# Designing an antibody against a helical surface of rubrerythrin

The target, rubrerythrin from Eubacteriales (possibly one domain of it): MSRDDNYKIKVDTRDRLLRAWEISQELGKDFEQYSKQTQDDERVSQLFAKFAEDEELHAAKLCKILHEYQTKQSIH

The starting antibody Fv: VH: QVQLVQSGSEVKKPGASVTVSCKASGYSIKYYVFHWVRQAPGQGLEWIGWIFFLTGNTNYGQKFEDRVSMTRETSISTAYMELRSLRSDDTAVYYCLTYSAPNPEPAGYWGQGTLVTVSS VL: DIQMTQSPSTLSASVGDRVTITCRASQTISDDFAWYQQKPGKAPNILIYKASTLKNGVPARFSGGGSGTEFTLTISGLQPDDFATYYCQQIYNGVLTFGQGTKVEIK

Computed backbone of the complex, before any changes:
């Protein structure tokens, strides 16, 4: 296929990755705050803290792929 | 707003090494890529390489591959560039600059520059 | 290997002039393209990113254009603060490539 077609497909995938990274970042921050705001129930506070850690891992993996796209953008 | 503060100027003799540091002030830089660029007196800008803060992975310009090492210390939000086997034509202002890897907004976050002078 | 060639290397102009600086890439590249202004003793400041998007706070007299292999920076109505050196910059596979610079001098 043409270079332009491949570039468009890669750009669309990058947009989804970027949006997912943004969402994971926002949600992770919210979970961190919710953990601090629910200390009246230690079980719920710990659940939110765990969820914040999970979202940090998601954000990190998404960021790694986005960086790989940026450093290897040429598609022929 | 990201602010980058670099280490002070250095005077070195040929054959020595120099390390320039670049600290991000007031912001977490986990997802940022740090580039190093230099400018010899009266000359243009020359790219040296990058380090990805999240992974520590690096990519060096061909001219510098055998003389440069880039590292970072995540706990103090600081990137480092070491240039070895210095010679007089390495005299330049060395800049760090940074951008977010997932959302590459304008590359407008530059350090103030570090003058490295190499002379006998 | 991507090479960026700016023209002209030096440009003499008067306050109020319209000036255009051109940057040519050695091959077709993406629109990850920026223009910087640098004054003596200071780090470069970004003016334009993504070839044509004006950075917030940069005067509207600056504009960028072009695509593919040819990109332009235009200053409409040159002001005293605009006498400086201008660099184009491209990112390709994470590598930054700069033009050699264009010095804009008072006539």
């Amino acid at each position: 296929m043409s270079r332009d077609d491949n570039y468009k497909i890669k750009v669309d995938t990058r947009d989804r990755l970027l949006r997912a990274w943004e969402i994971s970042q926002e949600l992770g921050k919210d979970f961190e705050q919710y953990s601090k705001q629910t200390q009246d129930d230690e079980r719920v506070s710990q659940l939110f803290a765990k969820f914040a850690e999970d979202e940090e891992l998601h954000a990190a993996k998404l960021c790694k792929i986005l960086h790989e796209y940026q450093t290897k953008q040429s598609i022929h | 707003q990201v602010q980058l503060v670099q280490s002070g100027s250095e005077v070195k003799k040929p054959g020595a090494s120099v390390t320039v540091s670049c600290k991000a002030s007031g912001y977490s830089i986990k997802y940022y890529v740090f580039h190093w660029v230099r400018q010899a007196p009266g000359q243009g800008l020359e790219w040296i390489g990058w380090i990805f803060f999240l992974t520590g992975n690096t990519n060096y310009g061909q001219k510098f591959e055998d003389r440069v090492s880039m590292t970072r210390e995540t706990s103090i939000s600081t990137a480092y560039m070491e240039l070895r086997s210095l010679r007089s034509d390495d005299t330049a202002v060395y800049y760090c600059l940074t951008y977010s890897a997932p959302n590459p907004e304008p590359a407008g976050y530059w350090g103030q520059g570090t003058l490295v002078t190499v002379s006998s | 290997d991507i090479q960026m060639t700016q023209s002209p290397s030096t440009l003499s102009a008067s306050v109020g002039d319209r000036v255009t600086i051109t940057c040519r890439a050695s091959q077709t590249i993406s629109d990850d393209f920026a223009w910087y202004q640098q004054k003596p003793g200071k780090a470069p400041n970004i003016l334009i990113y993504k070839a044509s998007t004006l950075k917030n706070g940069v005067p509207a007299r600056f504009s960028g254009g072009g695509s593919g292999t040819e990109f332009t920076l235009t200053i409409s109505g040159l002001q005293p603060d605009d006498f400086a050196t201008y660099y184009c910059q491209q990112i390709y596979n994470g590598v930054l490539t700069f033009g050699q610079g264009t010095k804009v001098e008072i006539k």

All structures and binding changes described here are computed predictions, not experimental observations. Antibody residues carry H: for the heavy chain or L: for the light chain, and target residues have no prefix. Numbering runs sequentially along each chain and follows no antibody scheme.

The site is mostly helical. H:Tyr31 lies against Trp21, Gln25, Ala59 and Cys63, while H:Pro102 meets Trp21, Cys63 and Leu66. H:Trp50, H:Phe52 and H:Ala101 gather around His67, and the light chain reaches Gln70, Thr71 and the loop that follows. Each variant is built on and compared with the reference, the best design so far.

## The surroundings of His67

The first variant has leucine in place of H:Phe52, threonine in place of L:Ile91 and tyrosine in place of L:Asn93. It is predicted to be neutral, and the starting design remains the reference. In CDR-H2, leucine keeps the phenylalanine's contact with His67 but loses Cys63 and Lys64. In CDR-L3, tyrosine lies along Thr71, Lys72 and Gln73 without the asparagine's hydrogen bond to the Gln73 backbone, and neither residue at L:91 makes lasting contact. The H:Ala101 backbone gains a hydrogen bond to Gln70, so gains and losses may cancel.

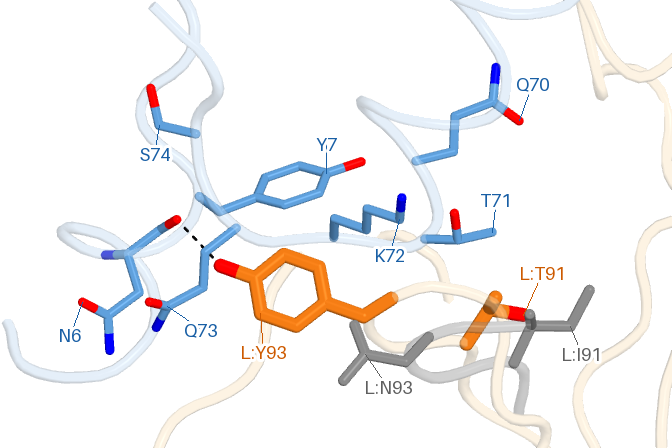
Tyrosine in place of L:Asn93 and threonine in place of L:Ile91, with old side chains gray, new ones orange, and target residues including Thr71, Lys72 and Gln73 blue. Dashes in these pictures mark polar contacts in a single prediction; only those that persist from model to model count as bonds in the text.

With leucine in place of H:Phe52 alone, computed binding goes down sharply, and the edit is dropped. No reliable bound structure emerges. The aromatic ring probably covers Cys63, Lys64 and His67 better than the smaller leucine can. Since the previous variant tolerates the same leucine, one or both of its light-chain edits apparently compensate.

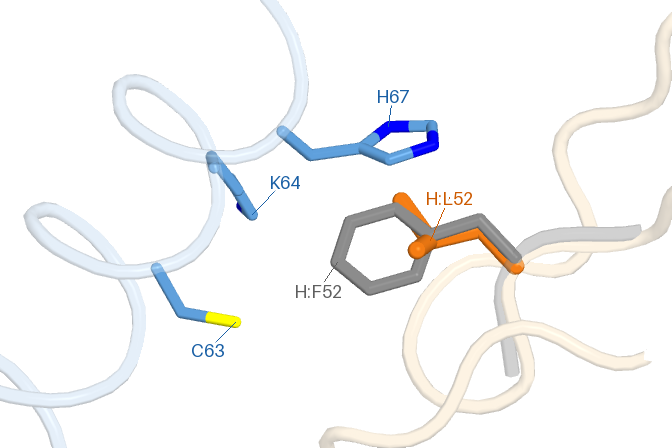
Leucine in place of H:Phe52, overlaid on the reference pose beside Cys63, Lys64 and His67.

Aspartate in place of H:Val33, in CDR-H1, gives a large predicted gain. Valine only grazes His67 and Gln70, whereas aspartate rests against His67 and forms a hydrogen bond with it. A short carboxylate is a natural acceptor for an imidazole NH, which plausibly explains the improvement. This variant becomes the reference.

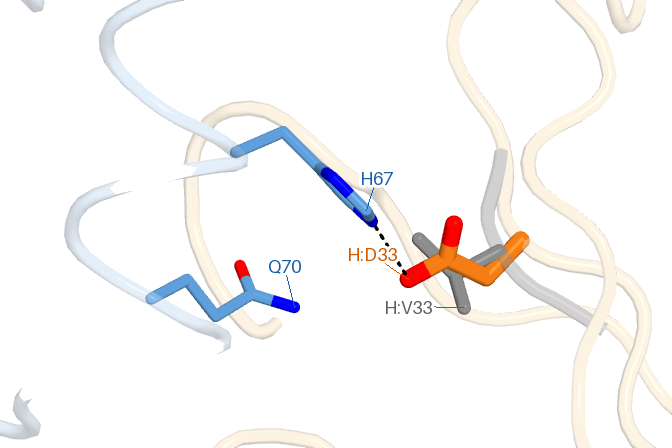
Aspartate in place of H:Val33, with His67 and Gln70.

## The Trp21 patch and the light-chain edge

The next variant combines leucine in place of H:Tyr31, glutamine in place of H:Ala101 and arginine in place of L:Asn93. It is predicted to be strongly deleterious and is set aside. In the reference, these positions touch the Trp21 patch, His67, and Thr71 and Lys72, respectively. The variant cannot be placed with confidence, so lost aromatic packing and crowding near His67 are only possible causes.

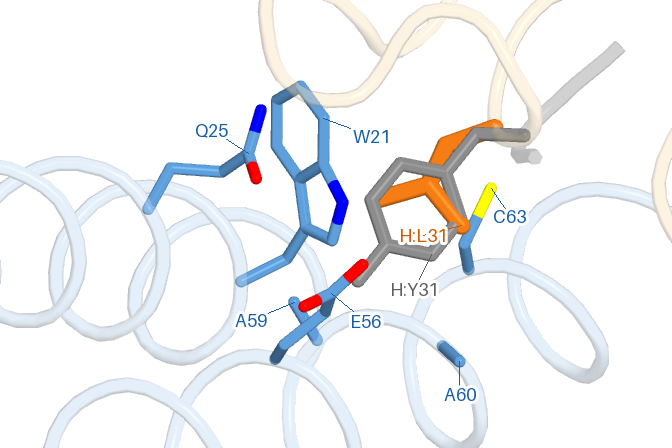
Leucine in place of H:Tyr31, with Trp21, Gln25, Ala59 and Cys63.

Arginine in place of L:Tyr92 leaves computed binding about level, and the reference stands. Neither side chain engages the target steadily, which probably explains why a new charge here matters little.

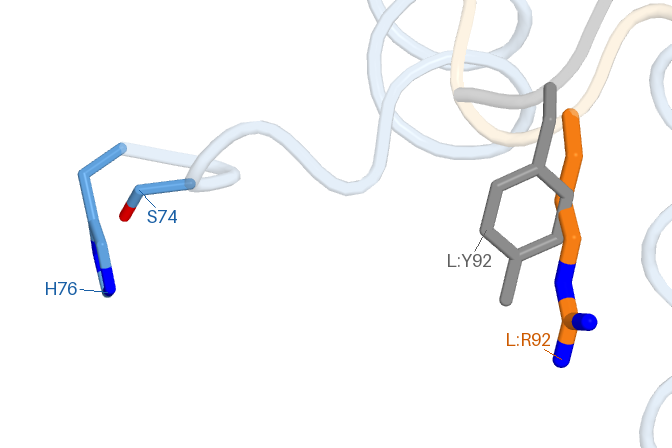
Arginine in place of L:Tyr92, with Ser74 and His76.

Glycine in place of L:Asn93 is predicted to be neutral and is not kept. Packing against Thr71 and Lys72 gives way to a faint touch on Gln70 and Thr71, while H:Lys30 gains packing with Glu56. The asparagine side chain seems dispensable despite its contacts.

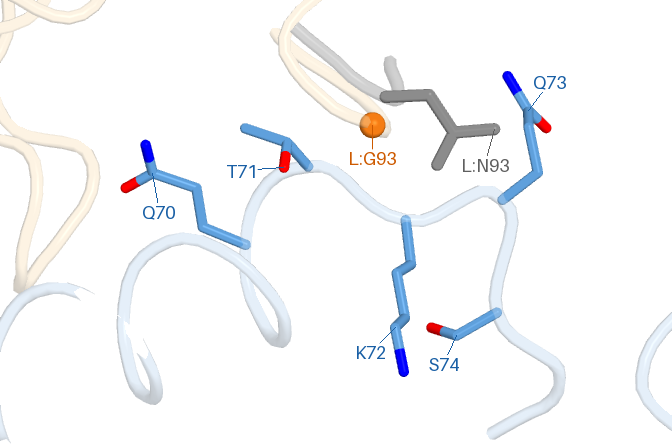
Glycine in place of L:Asn93, with the target stretch from Gln70 to Ser74.

## The heavy-chain loops from Cys63 to Lys72

Asparagine in place of H:Phe52, valine in place of H:Pro102 and methionine in place of L:Gly94 together bring a large predicted loss and are discarded. In the reference, phenylalanine covers Cys63 and His67, proline fits against Trp21, Cys63 and Leu66, and glycine skims Gln70 and Thr71. The variant has no dependable bound structure. Removing a nonpolar ring, loosening CDR-H3 or adding bulk to CDR-L3 could each contribute.

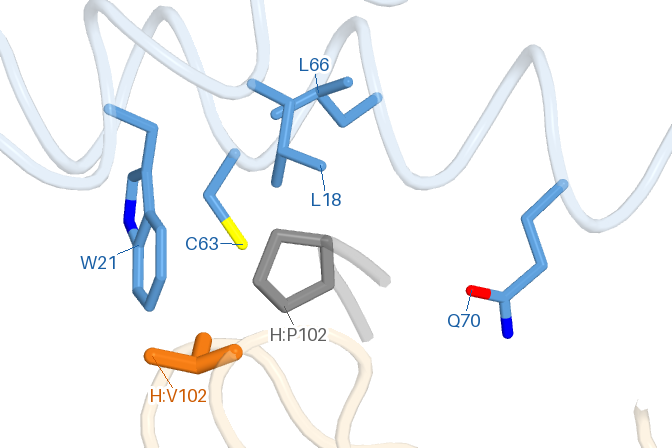
Valine in place of H:Pro102, overlaid on the reference pose with Trp21, Cys63 and Leu66.

With aspartate in place of H:Thr55, computed binding hardly moves, so threonine stays. Both residues lie against Lys64, and aspartate adds a salt bridge to it, while L:Asn93 loses contact with Thr71. That loss, or the cost of stripping water from the charges, may offset the new ion pair.

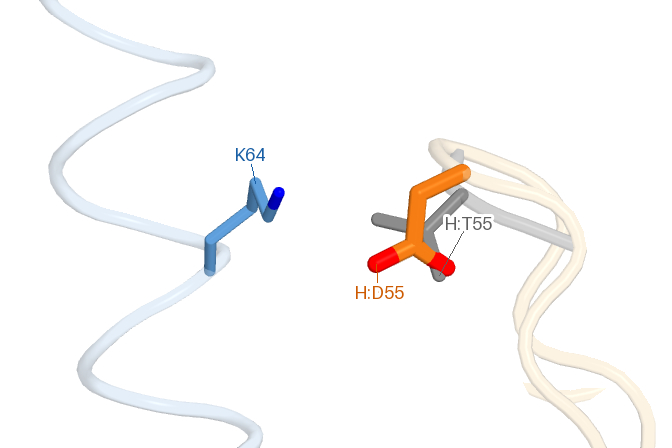
Aspartate in place of H:Thr55, with Lys64.

Another variant carries asparagine in place of H:Tyr27, glutamate in place of H:Asn57 and tyrosine in place of H:Pro104. Computed binding goes up, and all three edits enter the reference. Glutamate forms a salt bridge with Lys72, where asparagine has no stable partner. The broad tyrosine ring extends the proline's contact with Gln70 to Thr71. H:27 makes no lasting contact before or after. Either new interaction could help, but the edits arrive together and none can be singled out.

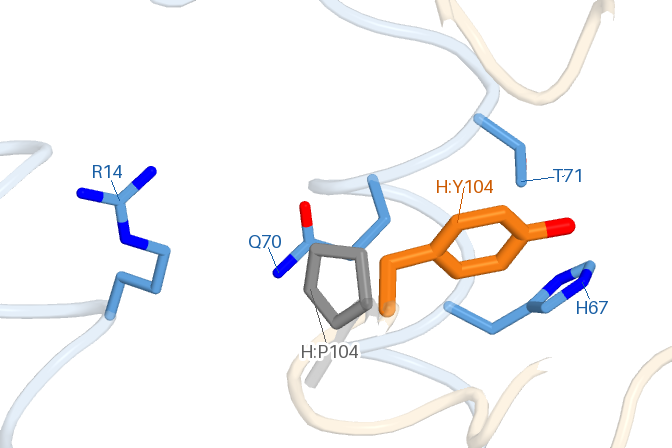
Tyrosine in place of H:Pro104, with Arg14, His67, Gln70 and Thr71.

Tyrosine in place of H:Ala101 causes a large predicted loss, and alanine is retained. Tyrosine keeps the His67 contact, reaches Gln70 and Thr71, and adds a backbone hydrogen bond to Gln70. However, H:Asn103 loses Leu18, H:Tyr104 loses Thr71, and H:Ser28 loses its hydrogen bond to Gln25. The bulky ring seems to make its own contacts by disturbing the wider fit.

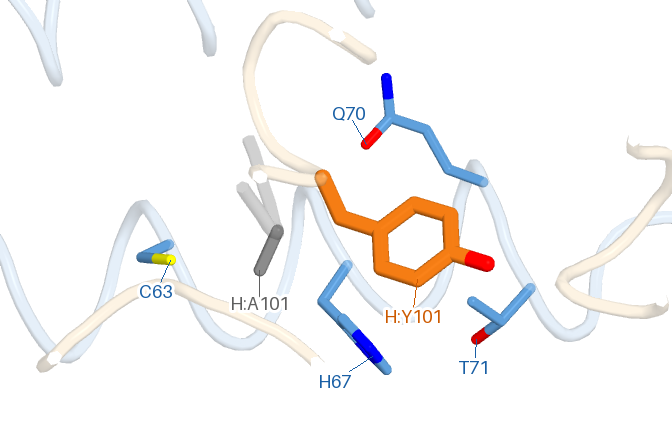
Tyrosine in place of H:Ala101, with Cys63, His67, Gln70 and Thr71.

## CDR-H1 and the neighbouring loops

Lysine in place of H:Tyr31 is predicted to be strongly deleterious and is not adopted. Of the tyrosine's partners, Trp21, Gln25, Ala59 and Cys63, only Trp21 remains. The H:Ser28 hydrogen bond disappears too, as does the packing of H:Asp33 against His67 and of H:Asn103 against Leu18, although H:Tyr104 gains a hydrogen bond to the Gln70 backbone. A flexible, charged chain is probably a poor cover for this largely nonpolar patch.

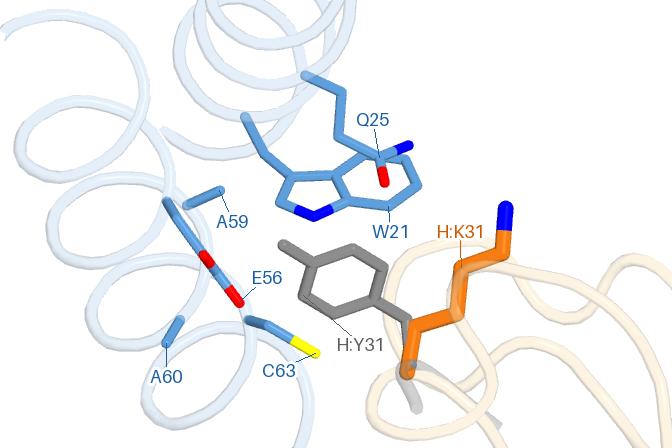
Lysine in place of H:Tyr31, with Trp21, Gln25, Ala59 and Cys63.

Proline in place of H:Lys30 produces little predicted change, leaving the reference as it is. The salt bridge with Glu56 vanishes, and proline finds no steady partner, so this ion pair appears to contribute little.

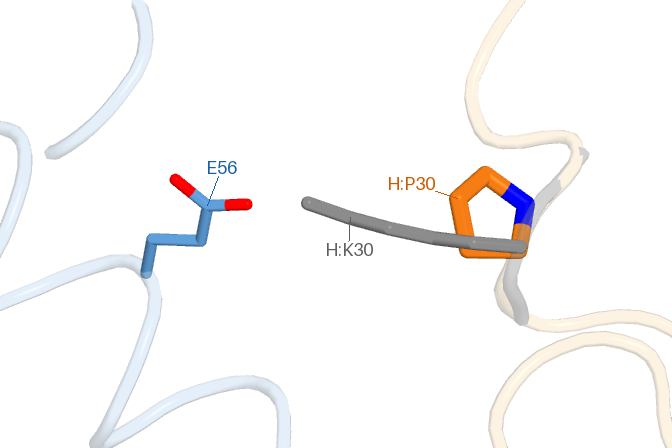
Proline in place of H:Lys30, with Glu56.

With leucine in place of H:Glu57, histidine in place of H:Ala101 and serine in place of L:Gly94, computed binding goes down steeply, and none is kept. The edits remove the charge that pairs with Lys72 and enlarge small residues beside His67 and near Gln70 and Thr71. The new placement is too uncertain to interpret. Crowding at H:101 would agree with the tyrosine result there, but is not isolated here.

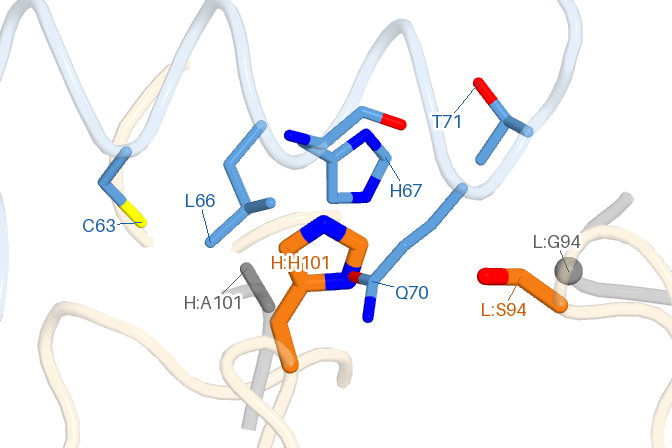
Histidine in place of H:Ala101 and serine in place of L:Gly94, with His67, Gln70 and Thr71.

Isoleucine in place of H:Tyr31 gives a large predicted loss, so tyrosine stays. Isoleucine holds Trp21 and Cys63 but misses Gln25 and Ala59. The H:Ser28 hydrogen bond and the H:Asp33 packing are again lost, and H:Tyr104 trades its Thr71 contact for a hydrogen bond to the Gln70 backbone. Hydrophobicity alone seems insufficient, and the patch probably needs the reach and flat face of the ring.

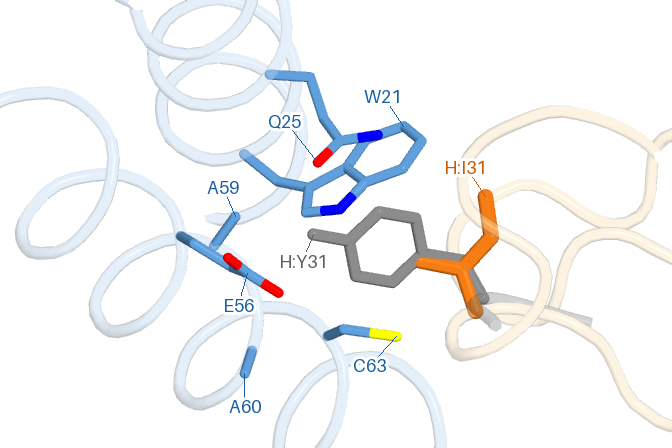
Isoleucine in place of H:Tyr31, with Trp21, Gln25, Ala59 and Cys63.

A variant with asparagine in place of H:Ser28, valine in place of H:Asp33 and proline in place of H:Tyr104 is predicted to be deleterious and is set aside. Asparagine keeps the serine's hydrogen bond to Gln25 and adds one to Lys29. The other edits restore starting residues, which only brush His67 and Gln70, and H:Pro102 loses its backbone hydrogen bond to Gln70. These reversions probably outweigh anything the asparagine offers.

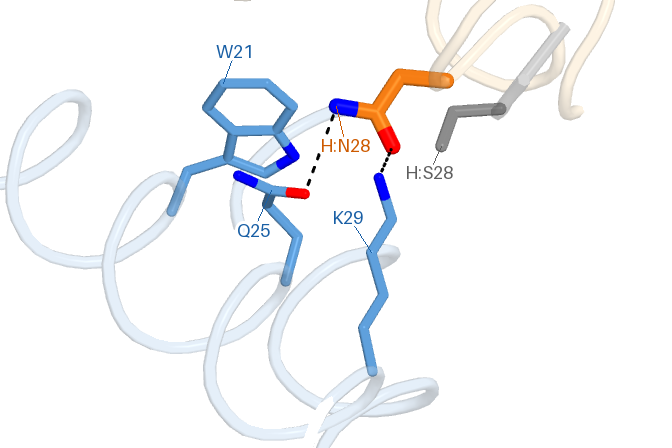
Asparagine in place of H:Ser28, with Trp21, Gln25 and Lys29.

## The interface as a whole

The best design carries H:Asn27, H:Asp33, H:Glu57 and H:Tyr104, for a large predicted gain over the start.

Its sequence: VH: QVQLVQSGSEVKKPGASVTVSCKASGNSIKYYDFHWVRQAPGQGLEWIGWIFFLTGETNYGQKFEDRVSMTRETSISTAYMELRSLRSDDTAVYYCLTYSAPNYEPAGYWGQGTLVTVSS VL: DIQMTQSPSTLSASVGDRVTITCRASQTISDDFAWYQQKPGKAPNILIYKASTLKNGVPARFSGGGSGTEFTLTISGLQPDDFATYYCQQIYNGVLTFGQGTKVEIK

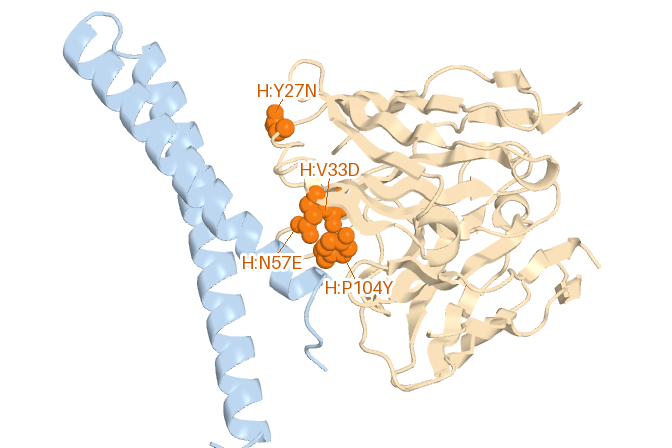
The final complex, with the target pale blue, the antibody pale orange, and side chains that differ from the start as orange spheres.

The predictions favor aromatic cover of the helical surface, with tyrosine at H:31 on the Trp21 patch and phenylalanine at H:52 across Cys63, Lys64 and His67. They also favor a short hydrogen-bond acceptor facing His67, as aspartate at H:33 is the only edit shown to raise computed binding by itself. Glutamate at H:57 opposite Lys72 and tyrosine at H:104 over Gln70 and Thr71 are favored as part of a group with H:Asn27. Proline at H:102 is prudent to keep, although it is only replaced alongside other edits.

Salt bridges to Glu56 and Lys64 bring little predicted benefit, and L:92 and L:93 tolerate change. The edits to avoid are those that put an aliphatic or charged side chain at H:31, shrink H:52 without compensation, or add bulk at H:101, where the predictions favor a small alanine against His67.